User: Which surface of chloroplastic porphobilinogen deaminase does this minibinder cover?

Target: MKLLIASSFLFASAHVSAFSLAPAANTHGTTSTALFMAEESGEVVPLRIGTRGSPLAMAQAFETRRRLQETFEEMNEEGAIEICVMKTQGDMILDKSLMELGGKGLFTKELDVALLANEVDICVHSMKDVPTWLPEGTVLPCNLPREDTNDAFITKDNLIKTIADLPDGSVIGTASLRRQSQLMAQNPTLKCVNFRGNVQTRLRKLNDGVVDATLLAIAGLKRMDMDKHATAVLEWDEMLPAVAQGAIGIQCRTDDERALKYINALNHMDTHVCVNCERAFLEALDGNCKTPIAGQAKIIDGKIKFRGLIAMPDGSEKFTCESEGEIADAVKIGHEAGEKLKAEAGDKFFAMMVEMSPQQVLGQITK

Starting binder: MYVLTKKEQEKMEKFFEDHPGFFEALDYDDFDDDSDFEIDDEDFFELFLAYFNGDIDLTAEEFLDLFF

Reply: It covers the target's helix around P55 and F62, the strand around V85, and a polar region including R179 and N198. All structures and binding effects here are computed predictions, not experimental findings. Each step is compared with the template, the best design so far.

User: Binder Q9 in helix 1 hydrogen-bonds to target R65 and I81, loop residue D33 to target L177, and F45 in helix 3 rests on target M58 and V85. Suppose Q9E, D33I and F45W are present. Is binding poorer?

Reply: Yes, it is predicted to be poorer. E9 pairs with target R65, but the backbone hydrogen bonds to target I81 and L177 disappear, which may outweigh that gain. W45 keeps the old contacts.

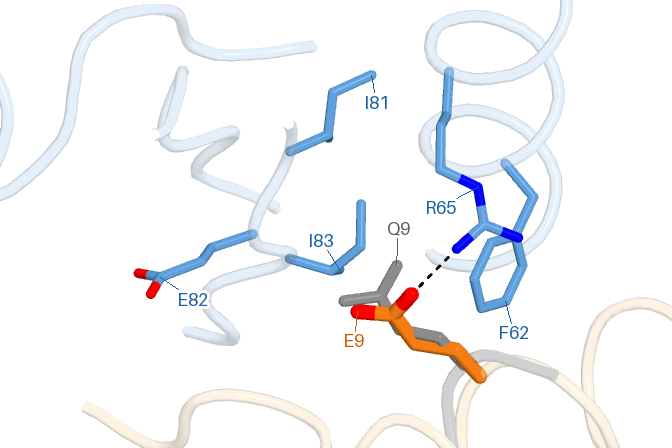
Q9E near target F62, R65 and I83, with the old side chain gray, the new one orange and target residues blue. The close-ups each come from a single predicted structure, whose polar contacts are dashed; the text counts only contacts that most of the models share.

User: In the binder's loops, M1 touches target C84 and M86, E38 pairs with target R196, and D40 has no steady partner. Does binding get worse or better with M1D, E38W and D40W?

Reply: Worse, most likely. W40 reaches target P55, but the binder shifts, the salt bridge to target R196 goes, and D1 may be repelled by target E119.

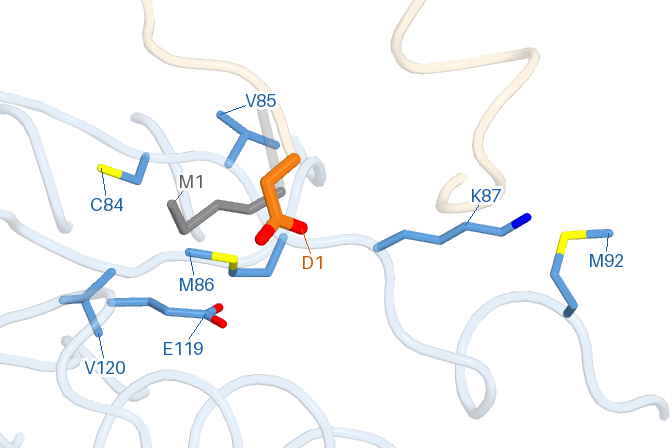
M1D near target C84, M86 and E119.

User: I'm considering G21S, A25D and F45I. In helix 2, G21 and A25 lie by target G220, while F45 covers target M58. Better or worse than the template?

Reply: Worse; predicted binding drops. D25 pairs with target R202, but the binder moves and I45 loses target M58, perhaps covering that hydrophobic patch less well.

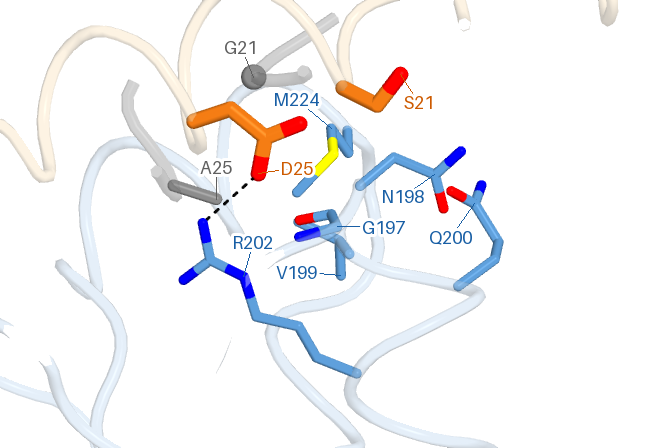
A25D and G21S near target N198 and R202, with the old binder laid onto the new pose.

User: E42 in helix 3 touches target T88. Would E42D make a poorer binder?

Reply: No, it is modelled as about equally good, so the template stays. D42 hydrogen-bonds to target T88, but exposed hydrogen bonds may merely replace those to water.

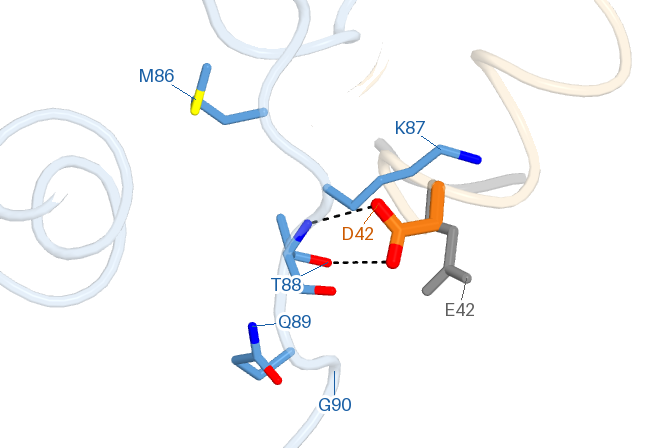
E42D near target K87 and T88.

User: F44 in helix 3 lies against target S54 and P55. Is binding worse or better with F44Y?

Reply: Better, most likely, and this becomes the template. Y44 keeps both partners, while the binder shifts and its P20 and F22 engage target M224. That repositioning may help, though no new contact explains the hydroxyl's role.

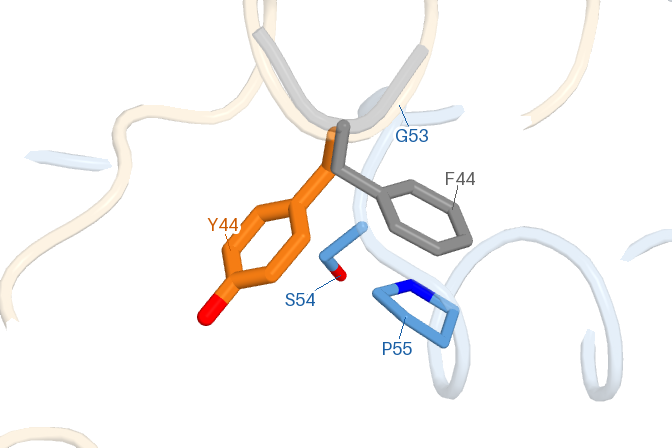
F44Y near target S54 and P55.

User: Should I order Y2R, E38L and D40E? Y2 bonds to target V85 backbone to backbone; the other two now lack steady partners.

Reply: Expected binding drops. R2 keeps the backbone bond, and the others remain unengaged. The binder shifts and its Y28 leaves target A217 and Q245, but the cause is unclear.

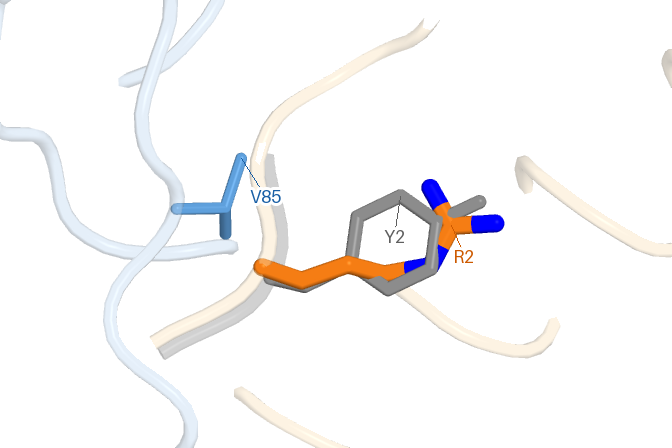
Y2R beside target V85.

User: Q9 hydrogen-bonds to target R65, Y28 in helix 2 touches target A217 and Q245, and loop residue F37 meets target R196. With Q9M, Y28A and F37Y, is binding poorer?

Reply: No, it is predicted to be better, and all three mutations carry forward. M9 lies against target F62, R65 and I83, plausibly suiting that largely nonpolar patch. Y37 loses its contact. A28 makes little contact but may leave room for binder D27, whose backbone now bonds to target K128. No single mutation can be credited.

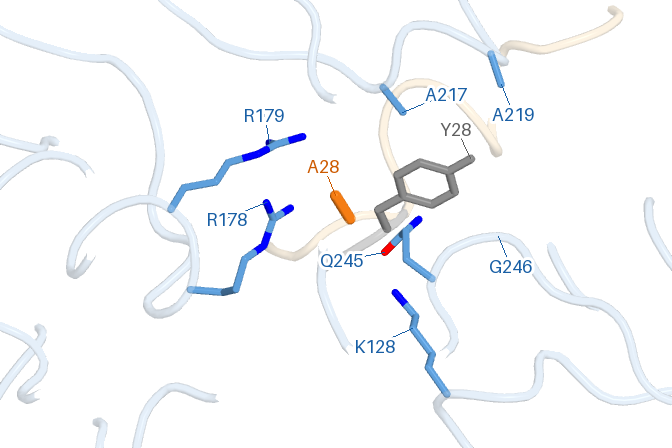
Y28A near target K128, R178 and Q245.

User: Y2 holds target V85, D33 now has no steady partner, and F67 in helix 4 touches target P55. Worse or better with Y2H, D33P and F67L?

Reply: Most likely neither, so the template stands. H2 keeps the backbone bond, P33 grazes target L362, and L67 leaves target P55, a contact that seems dispensable here.

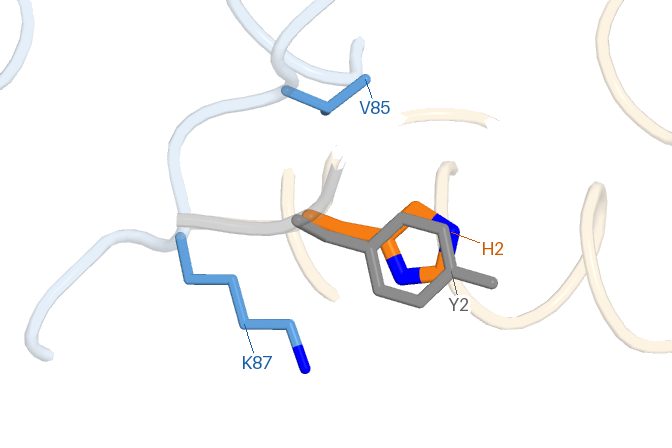
Y2H near target V85 and K87.

User: I'm weighing E24I and A25E. In helix 2, E24 pairs with target R223 but sits near target E63, and A25 touches target A217 and G220. How does this variant compare?

Reply: Predicted binding improves, and both mutations join the template. I24 settles against target E147, A219 and G220, while E25 forms salt bridges with target R179 and R202. Removing a repulsion and pairing with both arginines may each help; the shorter D25, tried alongside other mutations, pairs only with R202.

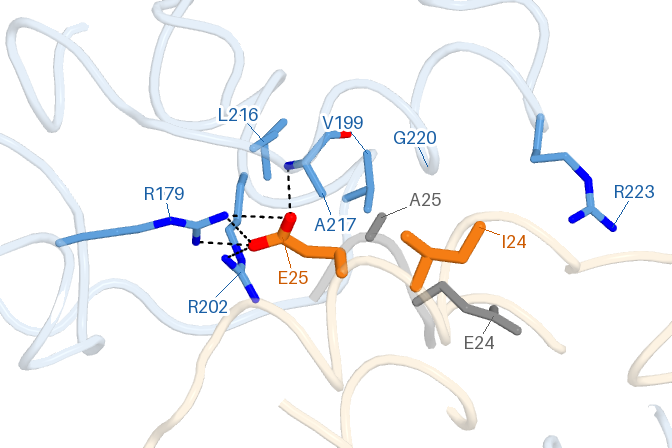
E24I and A25E near target R179, R202 and G220.

User: E13 in helix 1 pairs with target R65, and E42 now with target K87. Would E13D and E42N weaken binding?

Reply: No, the prediction is about the same. D13 keeps its salt bridge, and N42 trades one for a hydrogen bond to target T88's backbone, apparently an even exchange.

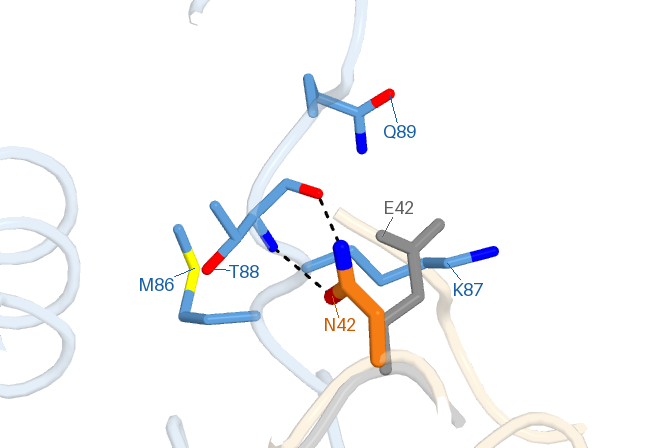
E42N near target K87 and T88.

User: Loop residue F31 touches target A175. Is binding worse or better with F31K and, again, E13D?

Reply: Probably neither. D13 pairs with target R66 instead of R65, and K31 has no steady partner, suggesting the ring contributes little.

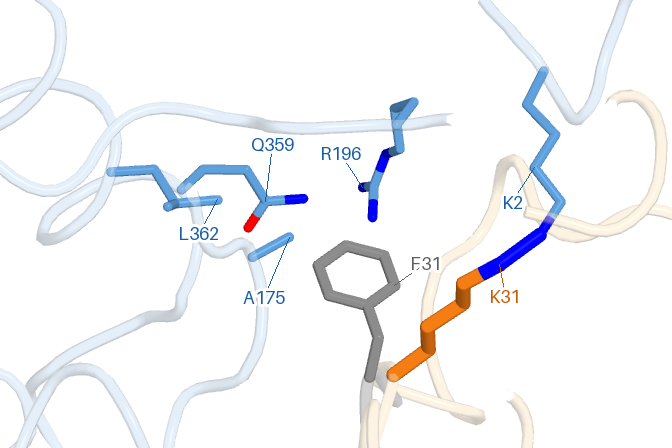
F31K near target A175 and R196.

User: I24 touches target E147, F45 target M58, and F67 target P55. Is I24V with F45I and F67D worth ordering?

Reply: Predicted binding drops sharply. All three of those contacts go, the binder shifts, and its E25 loses both arginines. Reduced packing and broken charge pairs probably combine.

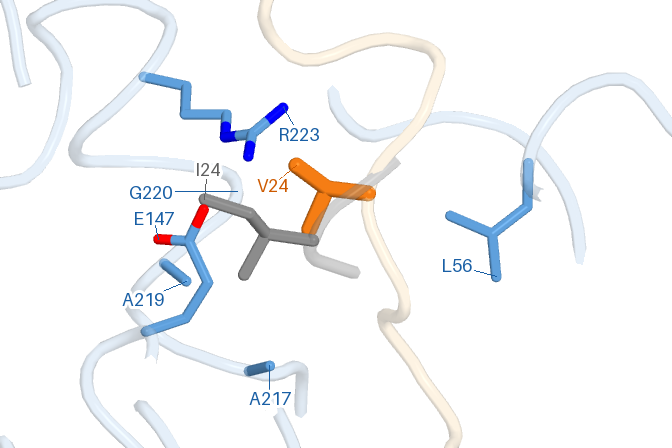
I24V near target A219, G220 and R223.

User: Loop residue S35 has no steady partner, and the terminal F68 rests on target G197 and N198. Suppose S35D and F68Q are present. Is binding poorer?

Reply: Yes, in the model. D35 stays unengaged, Q68 only brushes the target, and binder E25 loses target R179. The ring may help hold the binder in position.

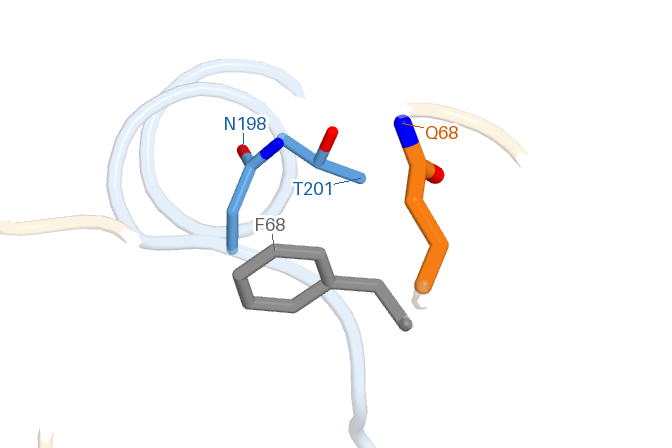
F68Q near target N198 and T201, with the old binder laid onto the new pose.

User: P20, just before helix 2, touches target R223, and L64 in helix 4 touches target N198. Worse or better with P20N and L64Y?

Reply: Much worse, most likely. N20 hydrogen-bonds to target R223 and Y64 reaches target G197, yet binder E25 loses both salt bridges. Losing proline's rigidity or adding bulk might disturb helix 2.

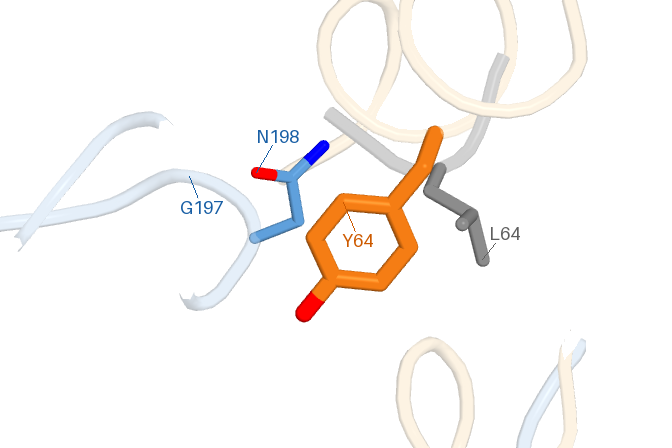
L64Y near target G197 and N198.

User: I'm considering D30N, D34P and F67R. In the loop, D30 touches target A242 and D34 grazes target M99; F67 meets target P55. Better or worse?

Reply: Worse; expected binding falls. P34 gains target F107, but N30 and R67 make only faint contact and the binder shifts. Charges added near this arginine-rich site, or removed from it, may matter, but the cause is unresolved.

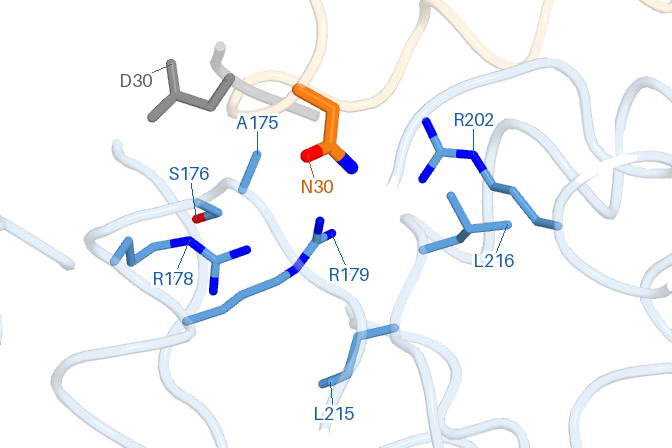
D30N near target R179 and R202.

User: Y2 bonds to target V85, F22 in helix 2 touches target N198, Q200 and M224, and S35 is free. Would Y2K, F22D and S35E make a poorer binder?

Reply: Yes, a far poorer one by prediction. K2 keeps the backbone bond and E35 grazes target R196. D22 bonds to target V199's backbone but leaves Q200 and M224, and binder E25 loses both arginines. The ring plausibly helps seat helix 2.

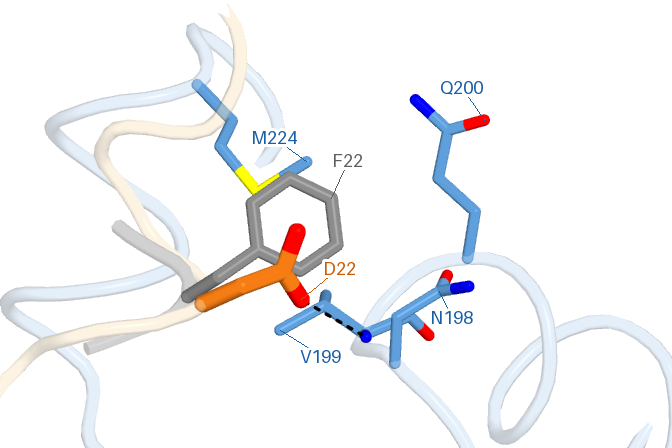
F22D near target N198, Q200 and M224.

User: Which design is best overall, and what does this target want?

Reply: The best carries Q9M, E24I, A25E, Y28A, F37Y and F44Y, and is predicted to bind far better than the start.

Final binder: MYVLTKKEMEKMEKFFEDHPGFFIELDADDFDDDSDYEIDDEDYFELFLAYFNGDIDLTAEEFLDLFF

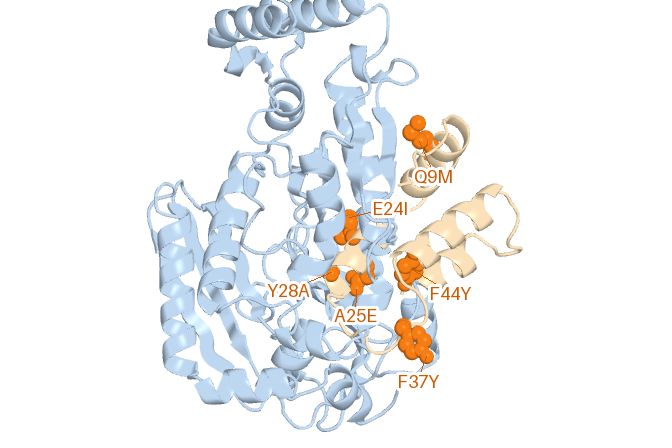
The final complex, with the target pale blue, the binder pale orange and changed side chains as orange spheres.

The predictions favor backbone pairing from binder positions 2 and 4 to target V85 and I83, and hydrophobic side chains at M9, F16 and F45 over the target's M58 and F62 patch, with tyrosine at 44 beside target P55. In helix 2 they favor aromatic F22, nonpolar I24, small A28, and acidic E25 and D29 facing target R179 and R202. Binder position 13 tolerates either acid, and 42 accepts aspartate or asparagine.

They disfavor variants that pull binder E25 off those arginines, replace the rings at 22, 45 or 68, or put a charge at 67. Those variants all carry several mutations, so the share of each remains uncertain.